Engineer: The surface this nanobody covers combines a hydrophobic patch of strand residues, an acidic helical stretch and a helix bearing lysine and arginine. It belongs to a DUF6129 family protein from Aeromonadaceae, possibly one domain of it.

The target sequence: MAAISENLLVQIAAAVAKNGFDKAGRSTVQQQFPDIKLTYCLLDEMGPKEPFREYDGFSLFLVGNSDHCLSLTNILNEATGVVLAEE

The starting nanobody: QVQLVESGGGLVQAGGSLRLSCAASGSDSGFRYMGWYRQAPGKERELVAAISFVFVKNYADSVKGRFTISRDNAKNTVYLQMNSLKPEDTAVYYCNFRTSASDDVDDDRKDYWGKGTPVTVSS

This is the structural model for those sequences.
Amino acid sequence: MAAISENLLVQIAAAVAKNGFDKAGRSTVQQQFPDIKLTYCLLDEMGPKEPFREYDGFSLFLVGNSDHCLSLTNILNEATGVVLAEE
Amino acid sequence: QVQLVESGGGLVQAGGSLRLSCAASGSDSGFRYMGWYRQAPGKERELVAAISFVFVKNYADSVKGRFTISRDNAKNTVYLQMNSLKPEDTAVYYCNFRTSASDDVDDDRKDYWGKGTPVTVSS
Repeated sequence: MAAISENLLVQIAAAVAKNGFDKAGRSTVQQQFPDIKLTYCLLDEMGPKEPFREYDGFSLFLVGNSDHCLSLTNILNEATGVVLAEE
Repeated sequence: QVQLVESGGGLVQAGGSLRLSCAASGSDSGFRYMGWYRQAPGKERELVAAISFVFVKNYADSVKGRFTISRDNAKNTVYLQMNSLKPEDTAVYYCNFRTSASDDVDDDRKDYWGKGTPVTVSS
């Protein structure tokens, strides 16, 4: 599984901000990062959880995989995917 | 077509317990969000509990410590364990699922709702 570096995270966030949250935008971003699992949701679906990063119009959470279960992580080099939570 | 079927409602005395279940049929994809809402007569529908695809749980303040939400992704099923029930919990309980599918613009905003299961808590 590909590890997420700080530089890769910056690239992902920039791509999301540029392309928006409609189907075409999400598809464009997913094609740029084919080795990273990107999941889009609404911010209220994340309840009281603090995002890893906050941006204008969306928040970013890191997801790791343990025993075939997805879970949030705050440790970048343990992340295997990203949640993009639209405000 | 996705159809949600609630079960487990009924009549129970105050202090008792019920376990609600809601299963989705007709879906070949997962769900990013599974939630329980309730509506008492003359009141607006309110969130009771929700669980995300990464198992983040959110509870209404009025049920914290008494209700527990869980999900089984293999069965596309969400559960609500309701303990220490009070007459104030009397309502019709509805499940709500939000699909993970992204092949169609409308799928990103689709909510699926169950028909509701009545819960009555008597004193």

How do they meet?

Analyst: With each chain numbered sequentially, the binder's CDR2 loop covers target Val63, Leu72 and Val83. Binder Arg32 in CDR1 and Arg98 in CDR3 pair with target Glu45, while binder Asp108 and Arg109 pair with target Arg26 and Glu86, respectively. All structures and outcomes here are computed, not measured, with each edit's effect inferred from the predicted interface.

Engineer: The first round edits the binder with Asp103→Pro and Arg109→Gln. What happens?

Analyst: The pair is predicted to impair binding, so the start remains the running best. Asp103 had a backbone hydrogen bond with target Lys23, and Arg109 its salt bridge. Losing these may matter, but the variant cannot be placed reliably.

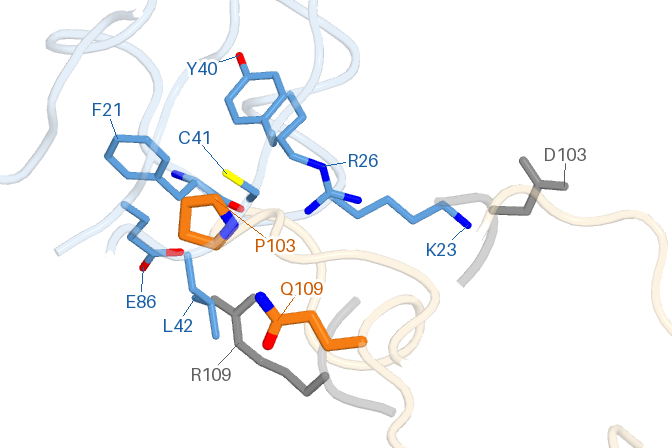
Arg109→Gln and Asp103→Pro, with old side chains gray, new ones orange and target residues, including Lys23 and Glu86, blue. Here and below, any dashes link polar atoms that lie close in one sampled model; the text goes by what most predictions agree on, which may be fewer bonds.

Engineer: What about Ser52→Asn, Lys57→Ile, Ala101→Gly and Val105→Pro?

Analyst: Predicted affinity rises, and all four carry forward. Ser52 only grazed target Glu45, whereas the longer Asn52 hydrogen-bonds to its backbone. Ile57 and Pro105 touch the target lightly, Gly101 has no stable contact, and binder Val54 gains target Ser71. The hydrogen bond is a plausible cause, though no edit is isolated.

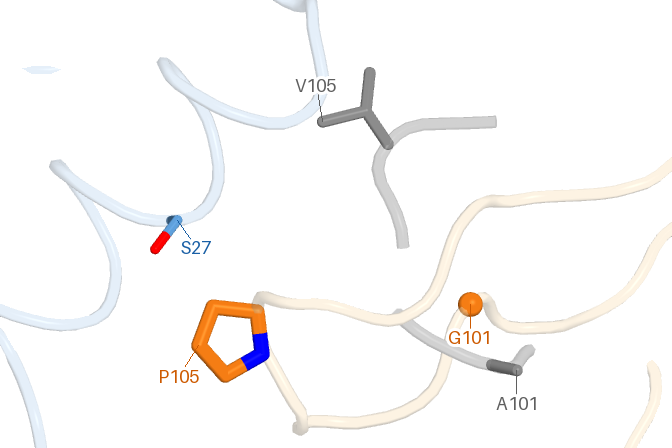
Val105→Pro and Ala101→Gly, with target Ser27.

Engineer: And Arg32→Lys?

Analyst: It is predicted to weaken binding and is dropped. Arginine lay against target Cys41 and paired with Glu45; lysine instead meets target Thr39 and the Tyr40 backbone. Positive charge alone apparently cannot reproduce arginine's fit.

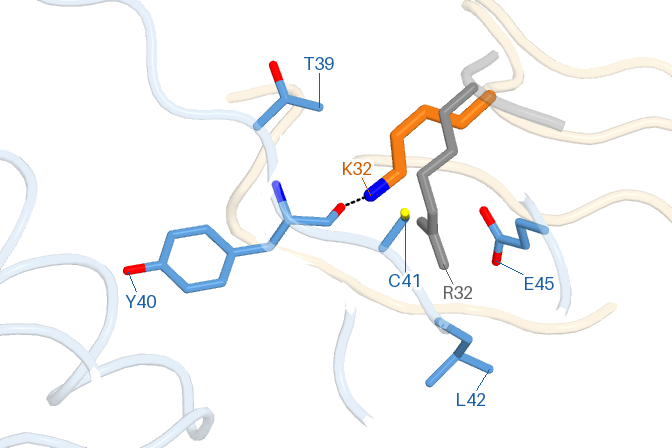
Arg32→Lys, with target Thr39, Tyr40, Cys41 and Glu45.

Engineer: How do Asp103→Gly and Asp108→Phe fare?

Analyst: They are predicted to be beneficial and join the running best. Position 108 trades its salt bridge for packing against target Phe21, Arg26, Tyr40, Cys41, Leu42 and Glu86, while position 103 loses a faint touch on target Lys37. Burying the ring probably helps, although glycine's flexibility may contribute.

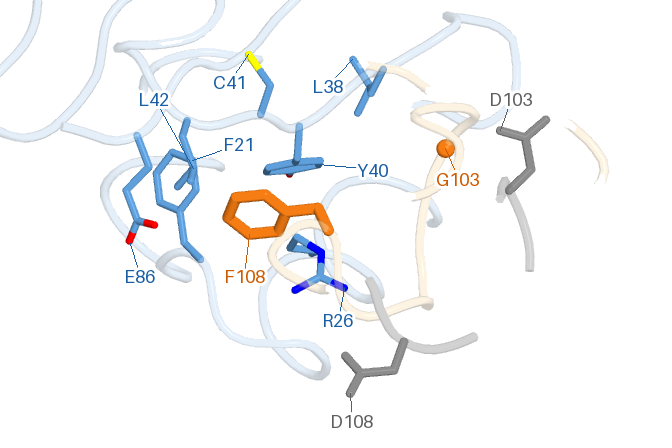
Asp108→Phe and Asp103→Gly, with target Phe21, Arg26 and Tyr40.

Engineer: What follows from Tyr33→His with Val56→Phe?

Analyst: Predicted affinity falls sharply, and neither stays. Tyr33 rested on target Glu45, and Val56 on target Met46, Lys49 and Leu72. Phenylalanine might crowd that spot, but no dependable pose emerges to show it.

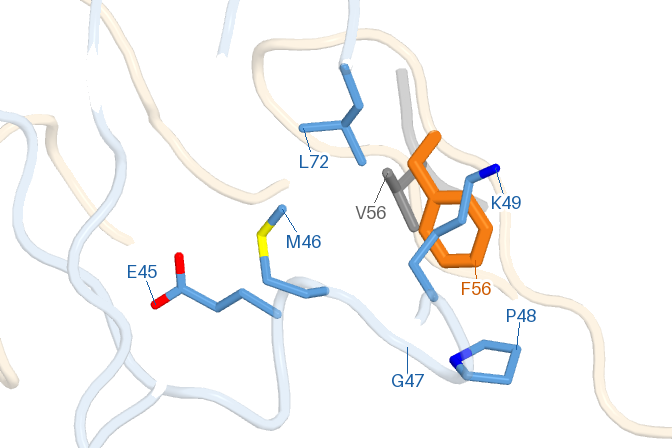
Val56→Phe, with target Met46, Lys49 and Leu72.

Engineer: And Ser102→Thr?

Analyst: It is predicted to be strongly deleterious and is discarded. Serine only brushed target Lys37, and the variant's placement is uncertain, so the contacts do not explain this.

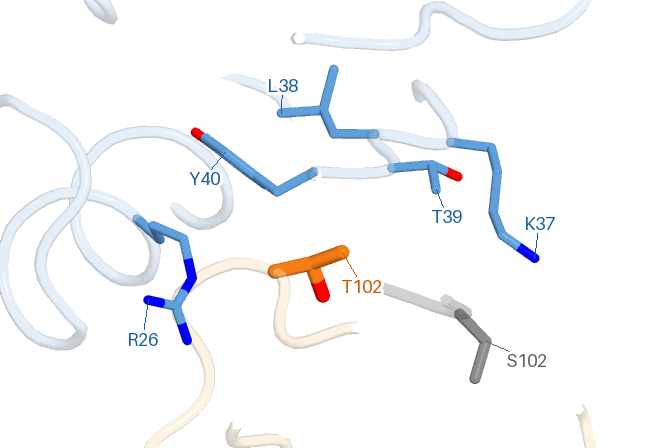
Ser102→Thr, with target Arg26, Lys37 and Tyr40.

Engineer: What do Val56→His and Asp106→Tyr do?

Analyst: They are predicted to impair binding greatly, leaving the running best unchanged. Valine's packing and Asp106's backbone hydrogen bond with target Arg26 give way to an unresolved pose. Either larger side chain could be responsible.

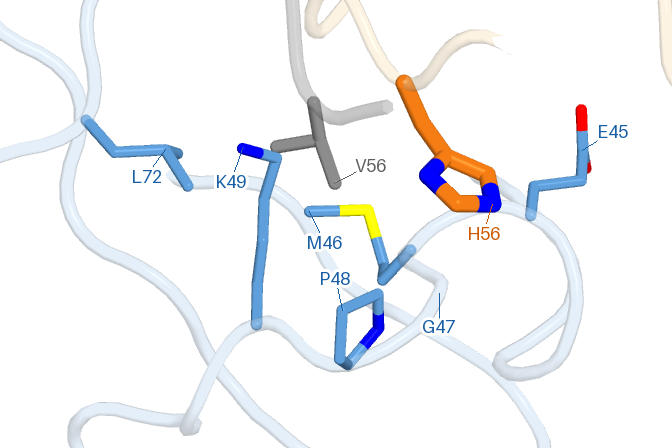
Val56→His, with target Met46, Lys49 and Leu72.

Engineer: How about Ser100→Ala?

Analyst: This edit is predicted to improve binding and is kept. Neither residue touches the target consistently, so the contacts offer no explanation; an effect on loop shape is one guess.

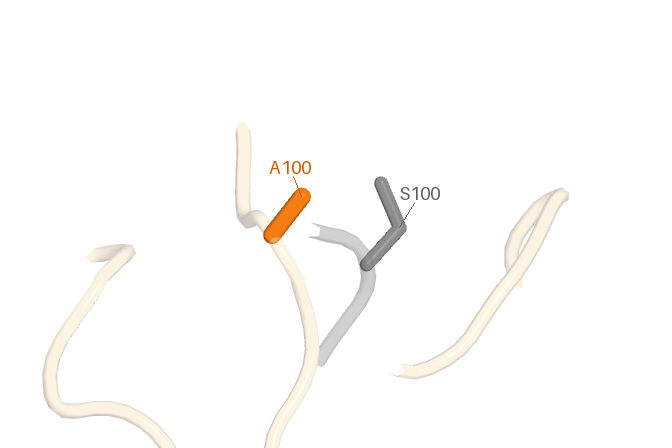
Ser100→Ala, with no target residue near enough to draw.

Engineer: What comes of Phe53→Trp and Val54→Phe?

Analyst: Together they are predicted to strengthen binding, and both carry forward. On the target, Trp53 keeps Thr39 and Val83, leaves Leu70 and adds Cys41 and Met46. Phe54 retains target Val63, Leu70, Ser71 and Leu72 and adds Met46 and Val83. Larger rings seem to fill this hydrophobic patch better, even though binder Val56 loses its packing.

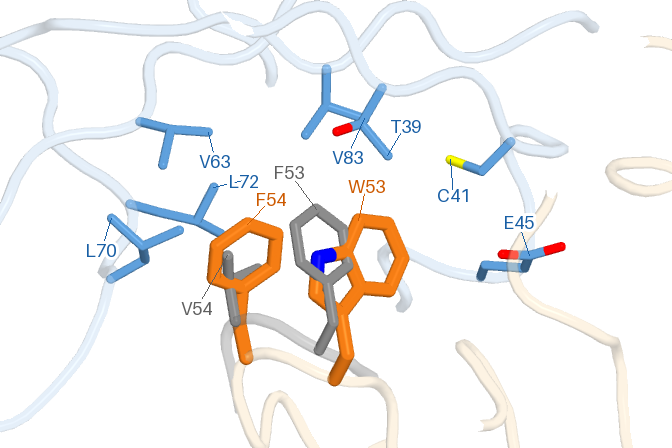
Val54→Phe and Phe53→Trp, with target Thr39, Val63, Leu72 and Val83.

Engineer: And Phe108→Glu?

Analyst: Predicted affinity falls steeply, so phenylalanine stays. Glutamate pairs with target Lys23 and abandons the ring's site around target Phe21 and Tyr40. Binder Arg32 also loses target Cys41 and Glu45. New backbone hydrogen bonds from CDR3 apparently do not compensate.

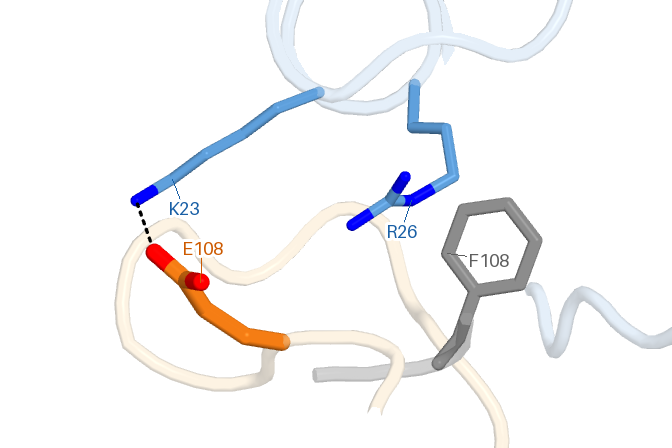
Phe108→Glu, with target Lys23 and Arg26.

Engineer: What about Arg32→Lys with Arg98→Asn?

Analyst: The pair is predicted to weaken binding severely and is set aside. Both arginines paired with target Glu45, and Arg98 also with target Asp44. There is no trustworthy new pose, but short, neutral asparagine would probably serve that acidic stretch poorly.

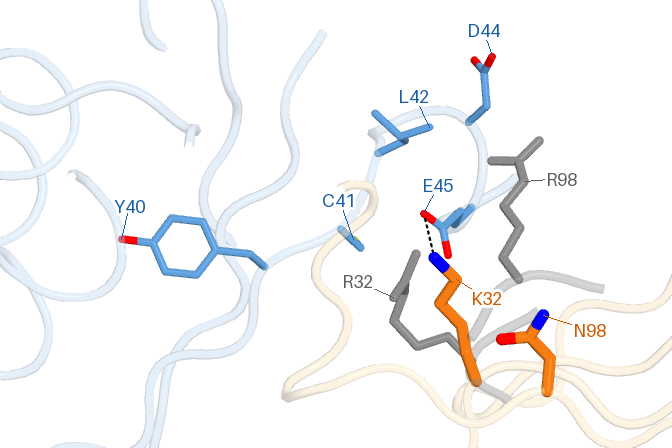
Arg32→Lys and Arg98→Asn, with target Asp44 and Glu45.

Engineer: How does a round with Asn52→His and Asp106→Met go?

Analyst: It is predicted to be highly deleterious, and neither edit is kept. Asn52 hydrogen-bonded to the target's Glu45 backbone, while Asp106 only skimmed target Arg26. Histidine may disrupt that bond, though the variant's position is too uncertain to tell.

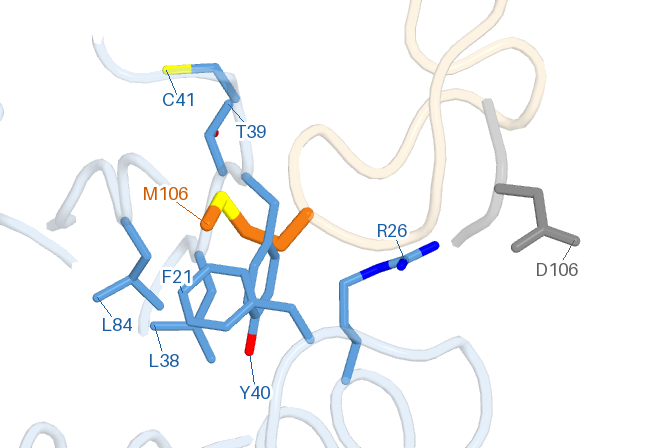
Asp106→Met, with target Phe21, Arg26 and Tyr40.

Engineer: And Pro105→Val with Phe108→Asp?

Analyst: These are predicted to impair binding heavily, so the running best stands. Position 105 shifts its backbone hydrogen bond from target Arg26 to Lys23, and Asp108 pairs with that same lysine. Losing the aromatic packing is a likely cost, though removing proline may also loosen the loop.

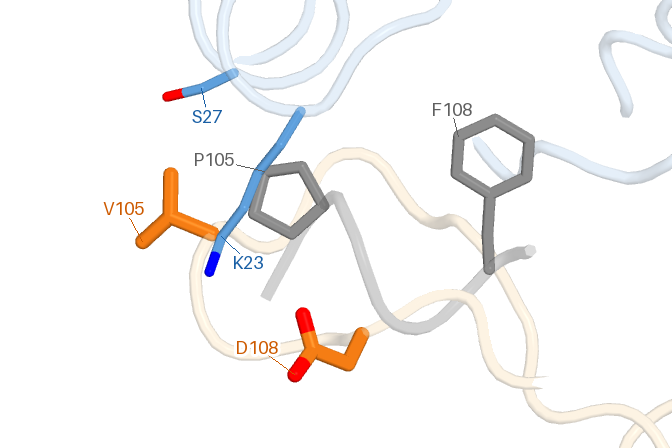
Phe108→Asp and Pro105→Val, with target Lys23 and Ser27.

Engineer: What happens with Phe54→Asn and Pro105→Met?

Analyst: There is a large fall in predicted affinity, and both are dropped. Asn54 hydrogen-bonds to the target backbone at Cys69 and Leu70 but gives up most of the ring's hydrophobic contacts. Met105 merely grazes target Lys23 and lacks the bond to target Arg26. Polar bonds may be a poor trade for covering the patch, but either edit could contribute.

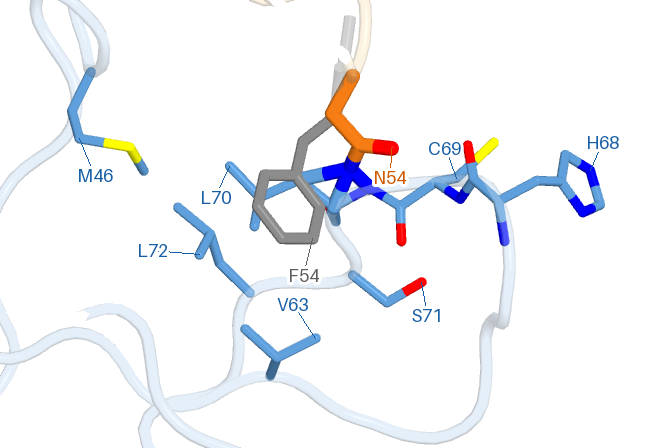
Phe54→Asn, with target Val63, Cys69, Leu70 and Leu72.

Engineer: How about Asn58→Ile and Arg109→Ala?

Analyst: They are predicted to weaken binding greatly and are not retained. Ile58 keeps target Gly47 but loses Pro48. Alanine removes a like charge near target Arg26, but also the salt bridge to target Glu86, and binder Trp53 and Phe54 lose some packing. These effects cannot be separated.

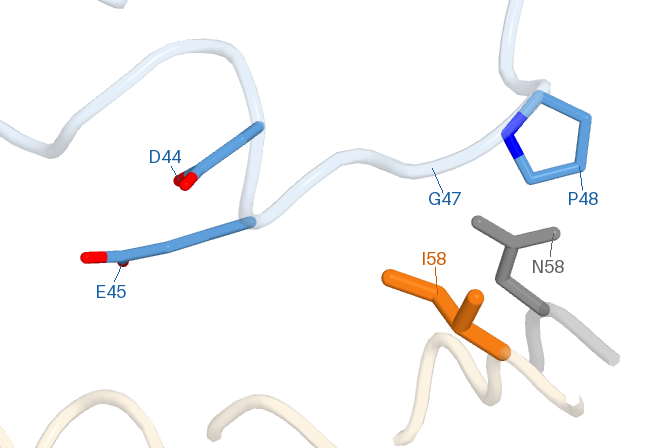
Asn58→Ile, with target Gly47 and Pro48.

Engineer: And Arg32→Phe with Phe108→Glu?

Analyst: The combination is predicted to improve binding and becomes the running best. Phe32 replaces a salt bridge with packing across target Thr39, Cys41, Glu45 and Met46, partly where binder Trp53 withdraws. Glu108 gives up the ring's packing and pairs with target Arg26, while binder Gly101 and Ser102 gain backbone hydrogen bonds to target Tyr40 and Arg26. Since Phe108→Glu alone is predicted to be strongly deleterious in the same design, Phe32 makes the difference, perhaps by anchoring the rearranged interface.

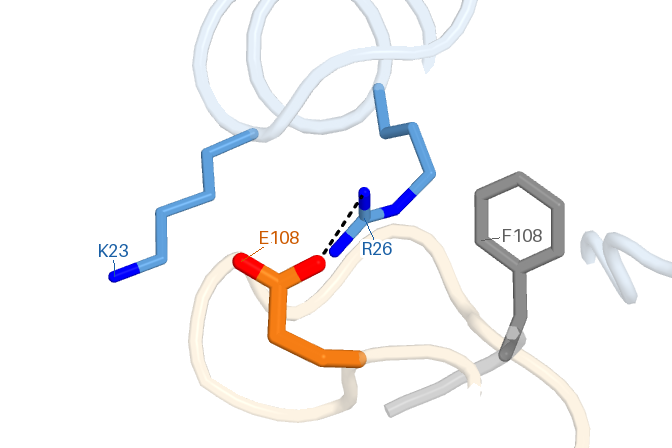
Phe108→Glu, with target Lys23 and Arg26.

Engineer: Which design is best overall?

Analyst: That one, with predicted binding far better than at the start. It carries Phe32, Asn52, Trp53, Phe54, Ile57, Ala100, Gly101, Gly103, Pro105 and Glu108, and its interface is modelled with confidence.

Its sequence: QVQLVESGGGLVQAGGSLRLSCAASGSDSGFFYMGWYRQAPGKERELVAAINWFFVINYADSVKGRFTISRDNAKNTVYLQMNSLKPEDTAVYYCNFRTAGSGDPDDERKDYWGKGTPVTVSS

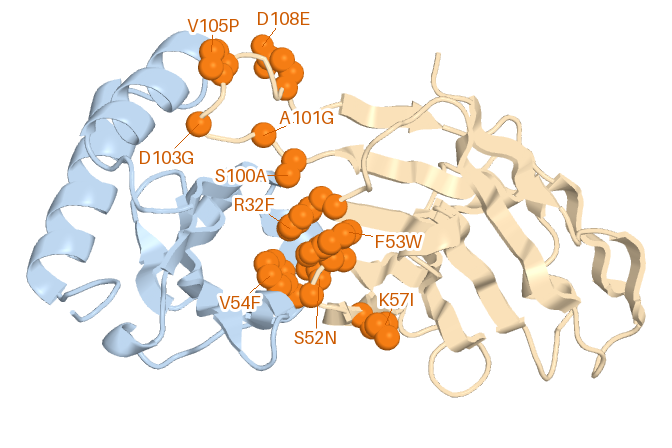
The whole complex, with the target pale blue, the binder pale orange and side chains that differ from the start as orange spheres.

Engineer: What does this target want from a binder?

Analyst: The predictions favor aromatic cover of its hydrophobic surface, with binder Phe54 over target Val63, Leu72 and Val83, and binder Phe32 over target Cys41 and Met46. Around that they favor matched polar partners: binder Arg98 for target Asp44 and Glu45, binder Asn52 for the Glu45 backbone, and binder Arg109 for target Glu86. Small residues at binder positions 100 to 103 seem to suit the loop.

Binder position 108 depends on context: phenylalanine is favored alongside Arg32, and glutamate succeeds only alongside Phe32. The predictions argue against binder Lys32 and Thr102. Less certainly, because those edits come in pairs, they also disfavor rings at 56, a small polar residue at 54, and removing Arg98 or Arg109.